# Minibinder swaps against a DUF6984 domain-containing protein

The target was a DUF6984 domain-containing protein from Bacteroidota.

Target sequence: MQREIKQKEKDLIAYLLEQLPTNSNQYRIPLQVTELQDGGMGSIRLTDKGRHHKDLIQMQYVDVDGQMVIITLTESHAGELFELDIWKVDFSALKQYPTVEELKPLS

Starting binder: DLEEEIFEILESMDEEEADKYTEFVSSFLEWKRKAEEIFEEAASDGDFSEEEREEFEYQERKAERMLRNLQLLIEEARQ

A model of the two together, with the target as the first chain:
Amino acid sequence: MQREIKQKEKDLIAYLLEQLPTNSNQYRIPLQVTELQDGGMGSIRLTDKGRHHKDLIQMQYVDVDGQMVIITLTESHAGELFELDIWKVDFSALKQYPTVEELKPLS
Amino acid sequence: DLEEEIFEILESMDEEEADKYTEFVSSFLEWKRKAEEIFEEAASDGDFSEEEREEFEYQERKAERMLRNLQLLIEEARQ
């Protein structure tokens, strides 16, 4: 379902872009996103065209129920932001969206 | 192939450590099976709509990412 991006989603994406080893100002955070059907984990598509090319950065945090969550920001072949993927390792719905202070590198 | 590598790593662990990750692998395999069902249903007439292709690609990409992340978590636990 396409919708306006939420402030928490913008904050998370902006933080992830700041962690990239290259200059992050080449990417634009969209005003509209598409919710992905992932069982309530909160993954979103950031563009309505193109195909996944590569993962830009991965981070992790622990949800309030103690489950690890892995967050991946990706780009398309056109060099646009493609997807913010959120995978909670037990496949349950996300209980609390992360704040940037909770994030740690995946490894 | 990645699935086989994960199971081999789990077999090399003691029982308590391996139990910690077995449910993750089972959940991954169930997700991958759902992706295969989506592909089979979408391809039943021998042609993919753009929407079916995107759904299949999303499920495959997510499954592959999940598996790679599980490998990393298992390797961290073993060091």
């Amino acid at each position: 379902m396409q919708r306006e991006i939420k402030q928490k989603e913008k904050d998370l994406i902006a933080y992830l872009l700041e962690q990239l080893p290259t200059n992050s100002n080449q990417y634009r955070i969209p005003l509209q996103v598409t919710e992905l059907q992932d069982g309530g984990m909160g993954s979103i598509r950031l563009t309505d065209k193109g195909r996944h090319h590569k993962d830009l950065i991965q981070m992790q945090y622990v949800d309030v129920d103690g489950q690890m969550v892995i967050i991946t920001l990706t780009e398309s072949h056109a060099g646009e932001l493609f997807e913010l993927d959120i995978w909670k390792v037990d496949f349950s719905a996300l209980k609390q969206y992360p704040t940037v202070e909770e994030l740690k590198p995946l490894s | 192939d990645l699935e086989e590598e994960i199971f081999e790593i789990l077999e090399s662990m003691d029982e308590e450590e391996a139990d910690k990750y077995t449910e993750f692998v089972s959940s991954f395999l169930e997700w991958k099976r759902k992706a295969e069902e989506i592909f089979e249903e979408a391809a039943s007439d021998g042609d993919f709509s753009e929407e079916e292709r995107e759904e299949f690609e999303y499920q495959e990409r997510k499954a592959e990412r999940m598996l790679r992340n599980l490998q990393l978590l298992i390797e961290e636990a073993r060091q």

All structures and binding outcomes here are predictions, with no laboratory measurements behind them.

## Trial 1: Arginine in place of Met66

The binder's Met66, on helix 3, rested against the target's Trp87 and Phe91. With arginine in its place, predicted binding was far better, and the variant became the current lead.

Arg66 kept the Trp87 contact, left Phe91 and formed a salt bridge to target Asp85. The pose also shifted: binder Glu55 paired with target Arg45, while binder Glu57 lost its bridge to target Arg51. Arginine probably suited the site because its long side chain could lie along a ring while delivering a positive charge to an acid.

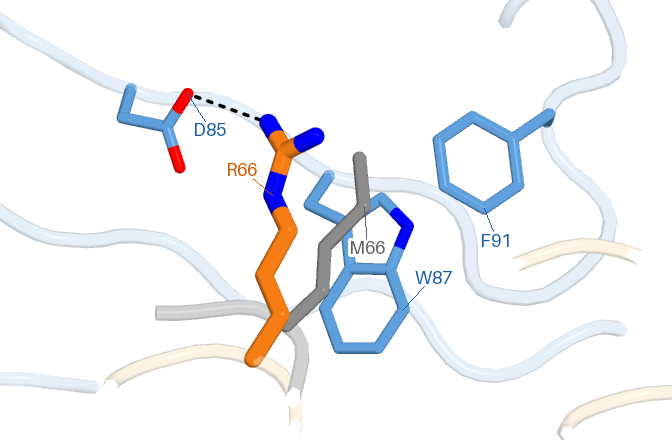
Arginine (orange) in place of binder Met66 (gray), with target Asp85, Trp87 and Phe91 in blue. Throughout, dashed lines are the polar contacts of just the one model drawn; the text counts only contacts that most of the models share.

## Trial 2: Alanine in place of Leu70

One turn along helix 3, Leu70 also leaned on target Trp87. Once alanine replaced it, the binder was predicted to grip more loosely than the current lead.

Ala70 made no lasting contact with the target, its methyl group presumably too short to reach the indole ring.

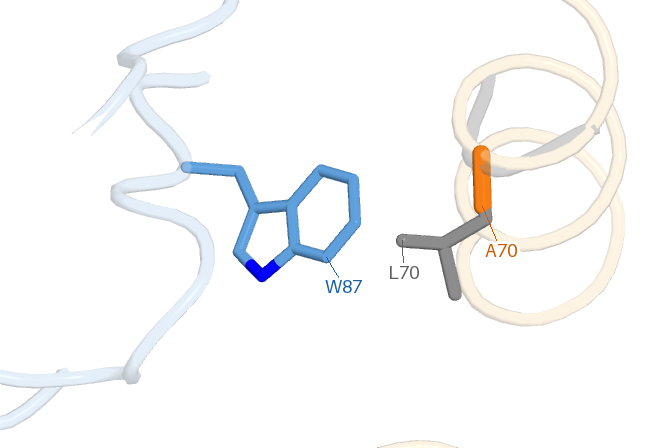
Alanine in place of binder Leu70, with target Trp87.

## Trial 3: Phenylalanine in place of Arg61

Arg61, on helix 3, hydrogen-bonded to the side chain and backbone of target His52. The modelled interaction of the phenylalanine variant lost strength against the current lead.

Phe61 sat against target His52 and Asp55 without those hydrogen bonds. A rigid, nonpolar ring may have been an awkward neighbour for this polar patch.

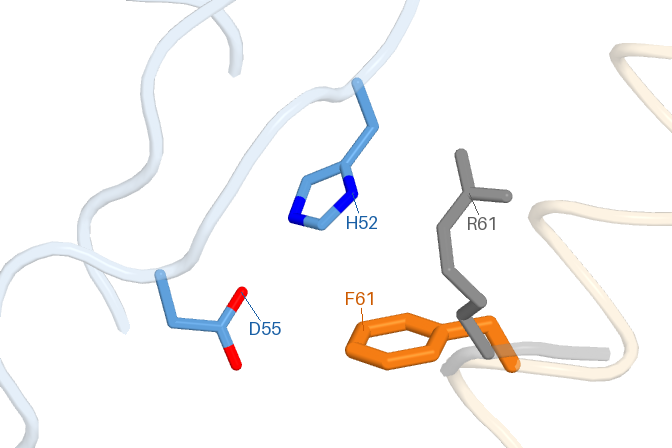
Phenylalanine in place of binder Arg61, with target His52 and Asp55.

## Trial 4: Histidine in place of Arg65

From helix 3, Arg65 reached across the target's strands, forming salt bridges with Asp55 and Asp85 and touching Thr72. Under the histidine swap, computed binding was far worse.

The variant could not be placed reliably on the target, leaving its contacts uncertain. Histidine is shorter and mostly neutral, so it probably could not span the acids.

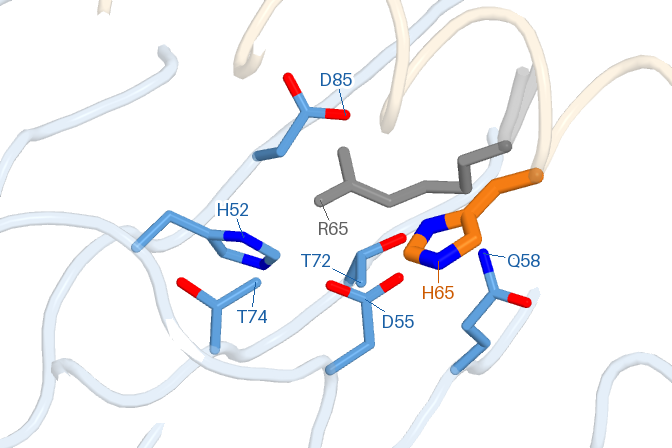
Histidine in place of binder Arg65, overlaid on the earlier design's pose, with target residues including Asp55, Thr72 and Asp85.

## Trial 5: Aspartate in place of Arg66

The binder's Arg66 paired with target Asp85 and lay against Trp87. Once it became aspartate, the expected grip was looser than the current lead's.

Asp66 still touched Trp87 but put a negative charge near Asp85, likely trading attraction for repulsion. Contacts changed elsewhere too: binder Phe28 reached target Trp87, and binder Ser27 left target Phe91.

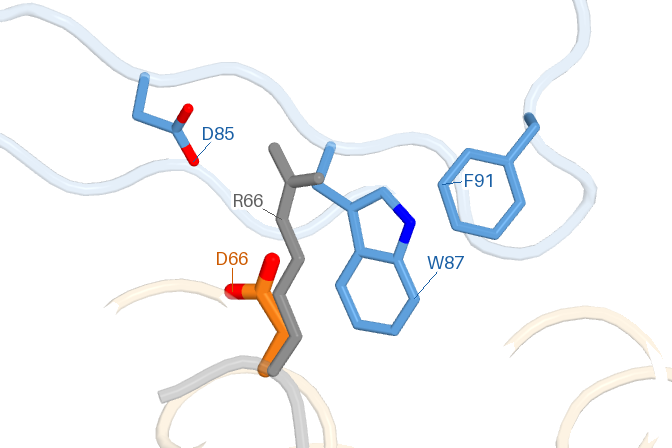
Aspartate in place of binder Arg66, with target Asp85, Trp87 and Phe91.

## Trial 6: Lysine in place of Arg65

This trial returned to binder Arg65, which linked target Asp55 and Asp85 and touched Thr72. The lysine variant's predicted interaction was weaker than that of the current lead.

Lys65 kept only the bridge to Asp55. Charge alone seemed insufficient, perhaps because arginine's broad guanidinium group can serve separate acids more readily than lysine's compact amine.

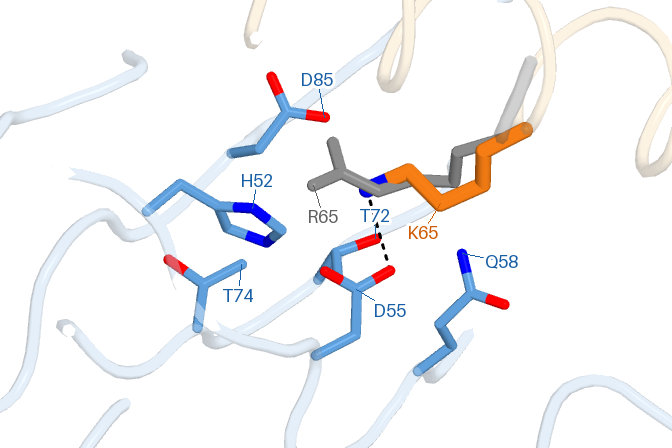
Lysine in place of binder Arg65, with target residues including Asp55, Thr72 and Asp85.

## Trial 7: Tyrosine in place of Lys62

Lys62, on helix 3, formed salt bridges with target Glu83 and Asp85. Under the tyrosine swap, predicted binding was much worse.

No dependable arrangement of the complex emerged. The likely trouble was the loss of a positive charge facing those acids, possibly compounded by the ring's bulk.

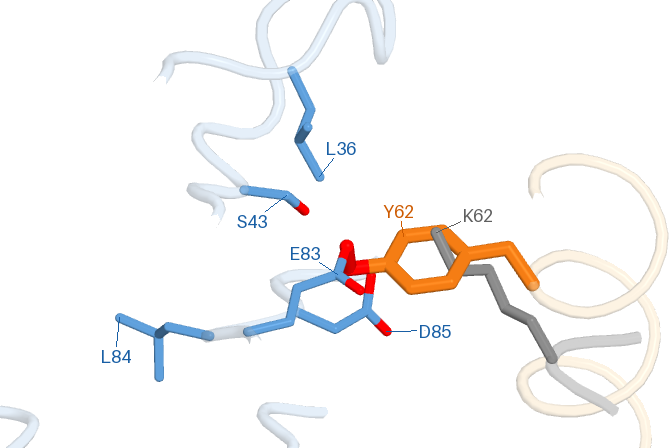
Tyrosine in place of binder Lys62, with target residues including Ser43, Glu83 and Asp85.

## Trial 8: Isoleucine in place of Arg61

Binder Arg61 met the target through its hydrogen bonds to His52. Once isoleucine was swapped in, the binder was predicted to hold about as tightly as the current lead, which stayed unchanged.

Ile61 only grazed His52, suggesting that the hydrogen bonds contributed little. Phenylalanine's earlier penalty therefore more probably came from its ring than from losing those bonds.

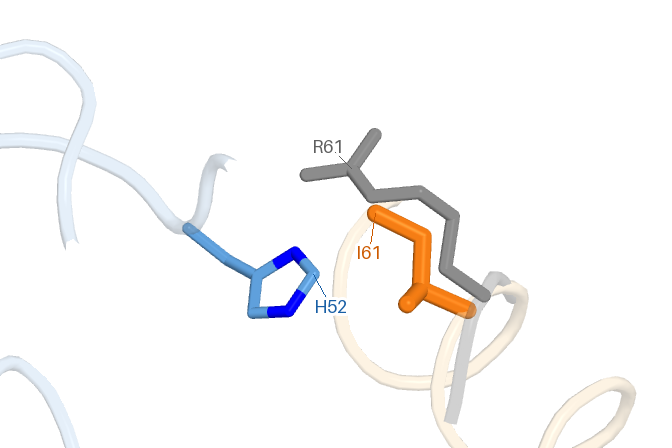
Isoleucine in place of binder Arg61, with target His52.

## Trial 9: Glutamine in place of Lys62

Binder Lys62 supplied a countercharge to target Glu83 and Asp85. The glutamine variant's modelled interaction lost a great deal of strength against the current lead.

Gln62 retained just a hydrogen bond to Asp85. Nearby contacts rearranged, with binder Arg61 taking up target Glu83 and binder Glu55 losing target Arg45. Together with the tyrosine result, this suggested that position 62 needed a positive charge.

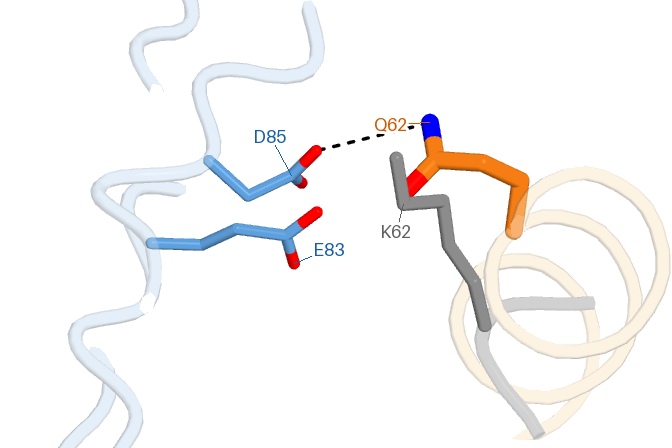
Glutamine in place of binder Lys62, with target Glu83 and Asp85.

## Trial 10: Tyrosine in place of Arg65

Binder Arg65 lay against target Thr72 while bridging Asp55 and Asp85. With tyrosine there, computed binding was far worse.

Tyr65 merely brushed target Gln58, and binder Arg61 lost its hydrogen bond to the backbone of target His52. The replacements at 65 fitted one reading: both charge and shape mattered, and lysine, which kept the charge, cost least.

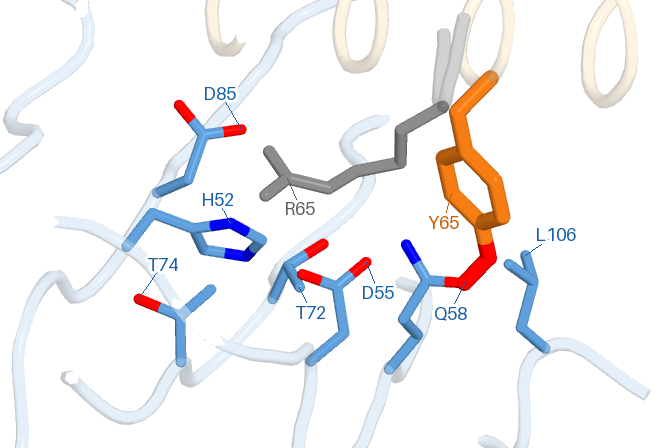
Tyrosine in place of binder Arg65, with target residues including Asp55, Gln58 and Asp85.

## Trial 11: Arginine in place of Leu70

Binder Leu70 offered a nonpolar surface to target Trp87. Once arginine took its place, the binder was expected to hold less tightly than the current lead.

Arg70 touched both Trp87 and Val89 of the target. On helix 2, however, binder Ser27 and Trp31 lost target Phe91, while binder Phe24 moved from Val89 to Trp87 and Phe91. The longer, charged side chain may have unsettled that helix's packing.

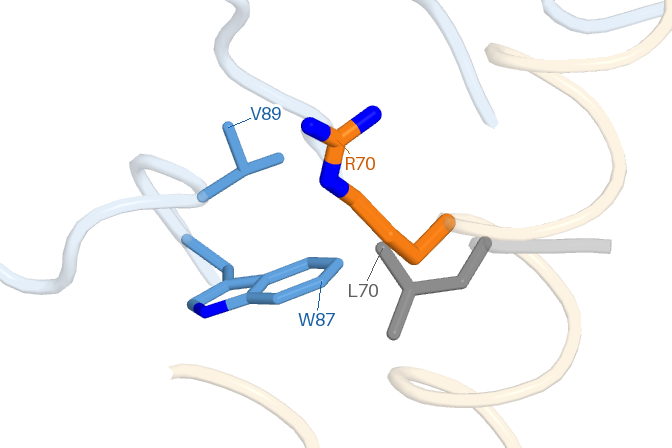
Arginine in place of binder Leu70, with target Trp87 and Val89.

## Trial 12: Arginine in place of Glu55

Glu55, early in helix 3, formed a salt bridge with Arg45 in a target loop. The arginine variant's predicted interaction was far weaker than the current lead's.

Arg55 found no stable partner, although binder Phe24 gained a contact with target Trp87. The reversed charge probably repelled Arg45, but this trial could not separate that effect from loss of the bridge.

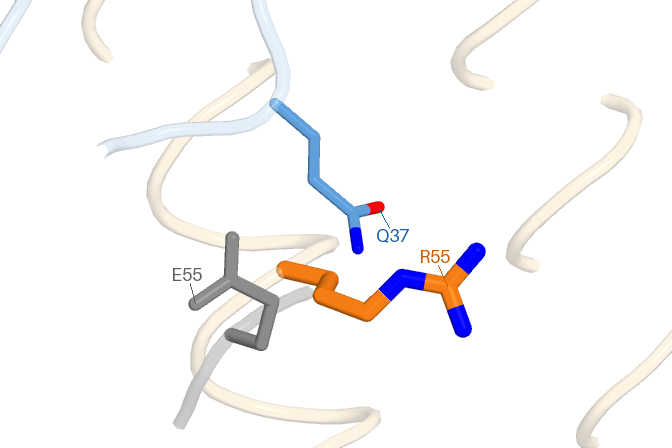
Arginine in place of binder Glu55, with target Gln37 and the old binder overlaid on the new pose.

## Trial 13: Isoleucine in place of Trp31

Trp31, on helix 2, lay against Phe91 in a target loop. Under the isoleucine swap, modelled binding was far worse.

Ile31 had no consistent contact with the target. A short, branched side chain apparently could not match the indole's reach and broad face, despite being hydrophobic.

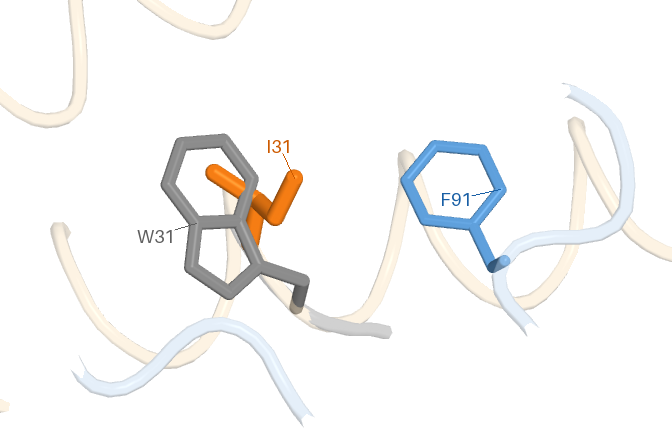
Isoleucine in place of binder Trp31, with target Phe91 and the old binder overlaid on the new pose.

## Trial 14: Tyrosine in place of Phe24

Phe24, also on helix 2, touched target Val89. Once tyrosine replaced it, the binder was predicted to grip far more tightly. This variant, still carrying Arg66, became the current lead.

Tyr24 hydrogen-bonded to target Gln67 and the backbone of Met68, and nestled against Met68, Val89 and Asp90. The added hydroxyl likely anchored the ring, satisfying polar groups while extending its packing.

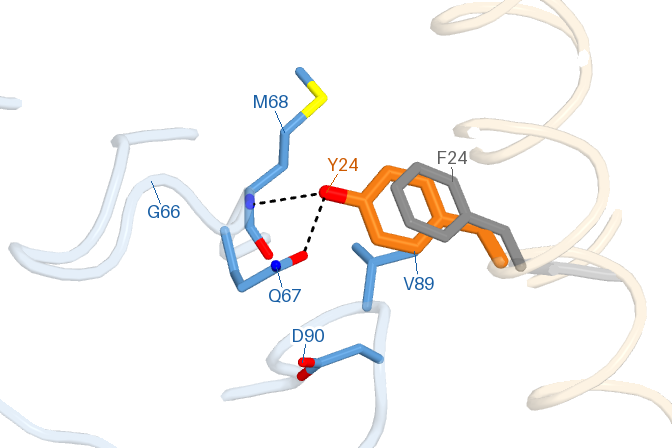
Tyrosine in place of binder Phe24, with target Gly66, Gln67, Met68, Val89 and Asp90.

## Trial 15: Lysine in place of Arg61

Binder Arg61 still hydrogen-bonded to the side chain and backbone of target His52. The lysine variant's computed interaction roughly kept the strength of the current lead, and the swap was not retained.

Lys61 reproduced those bonds and also rested on His52. One flexible, positive donor seemed able to stand in for another here, unlike at position 65.

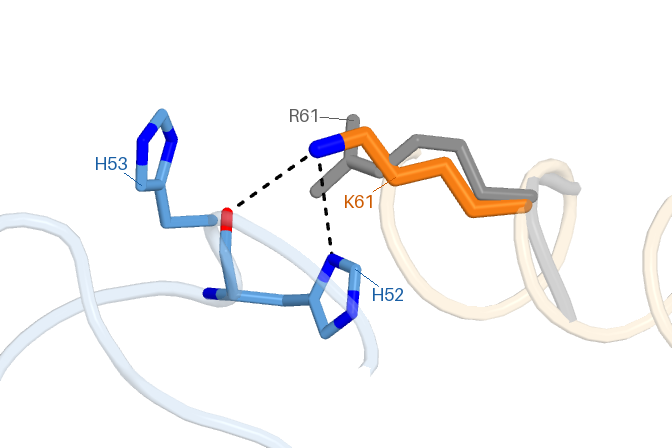
Lysine in place of binder Arg61, with target His52 and His53.

## Trial 16: Asparagine in place of Glu55

Binder Glu55 remained paired with target Arg45. Under the asparagine swap, predicted binding was essentially unaffected, and the current lead stood.

Asn55 made no persistent contact, while binder Glu76 gained a hydrogen bond to target Gln60 and a salt bridge to target Lys104. Either these compensated, or the Arg45 bridge was dispensable and arginine's earlier penalty came mainly from repulsion.

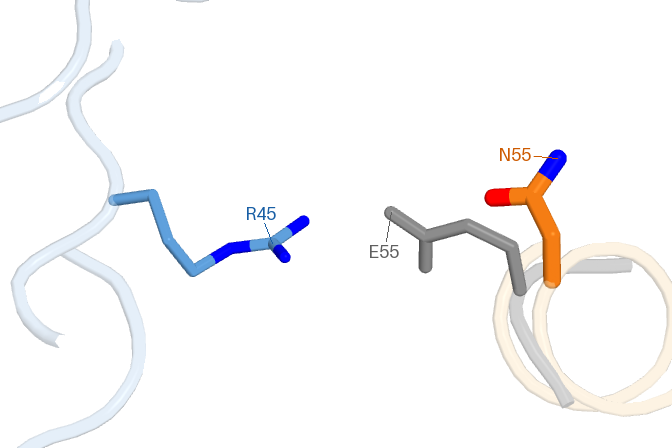
Asparagine in place of binder Glu55, with target Arg45.

## What this target wants from a binder

The best design carried arginine in place of Met66 and tyrosine in place of Phe24. It was predicted to bind far better than the start, with a confidently modelled interface.

Final binder: DLEEEIFEILESMDEEEADKYTEYVSSFLEWKRKAEEIFEEAASDGDFSEEEREEFEYQERKAERRLRNLQLLIEEARQ

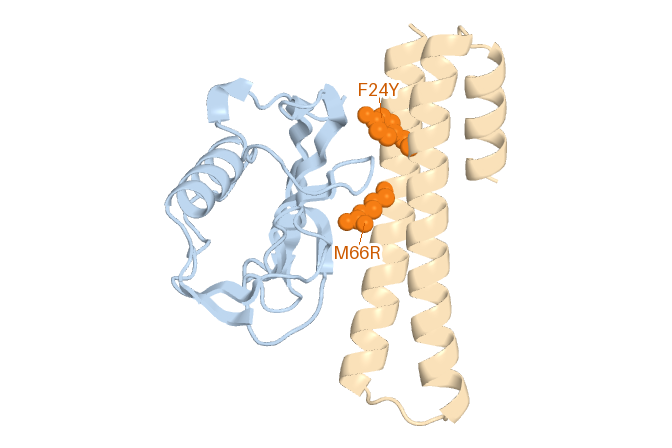
The final complex, with the target pale blue, the binder pale orange and side chains that differ from the start as orange spheres.

The predictions favored a positive cluster on binder helix 3 facing the target's acidic strands. Lys62, Arg65 and Arg66 all converged on target Asp85, with Lys62 also reaching Glu83, Arg65 reaching Asp55, and Arg66 lying against Trp87. At 65, even lysine fell short of arginine.

Beside that cluster, they favored well-fitted packing: binder Leu70 on target Trp87, the large ring of binder Trp31 on target Phe91, and tyrosine at 24 to hydrogen-bond with target Gln67 and the Met68 backbone. Binder position 61 tolerated isoleucine or lysine, and 55 tolerated asparagine.

They argued against neutral residues at binder positions 62 and 65, an acid at 66, arginine at 55 or 70, phenylalanine at 61, and smaller side chains at 31 or 70.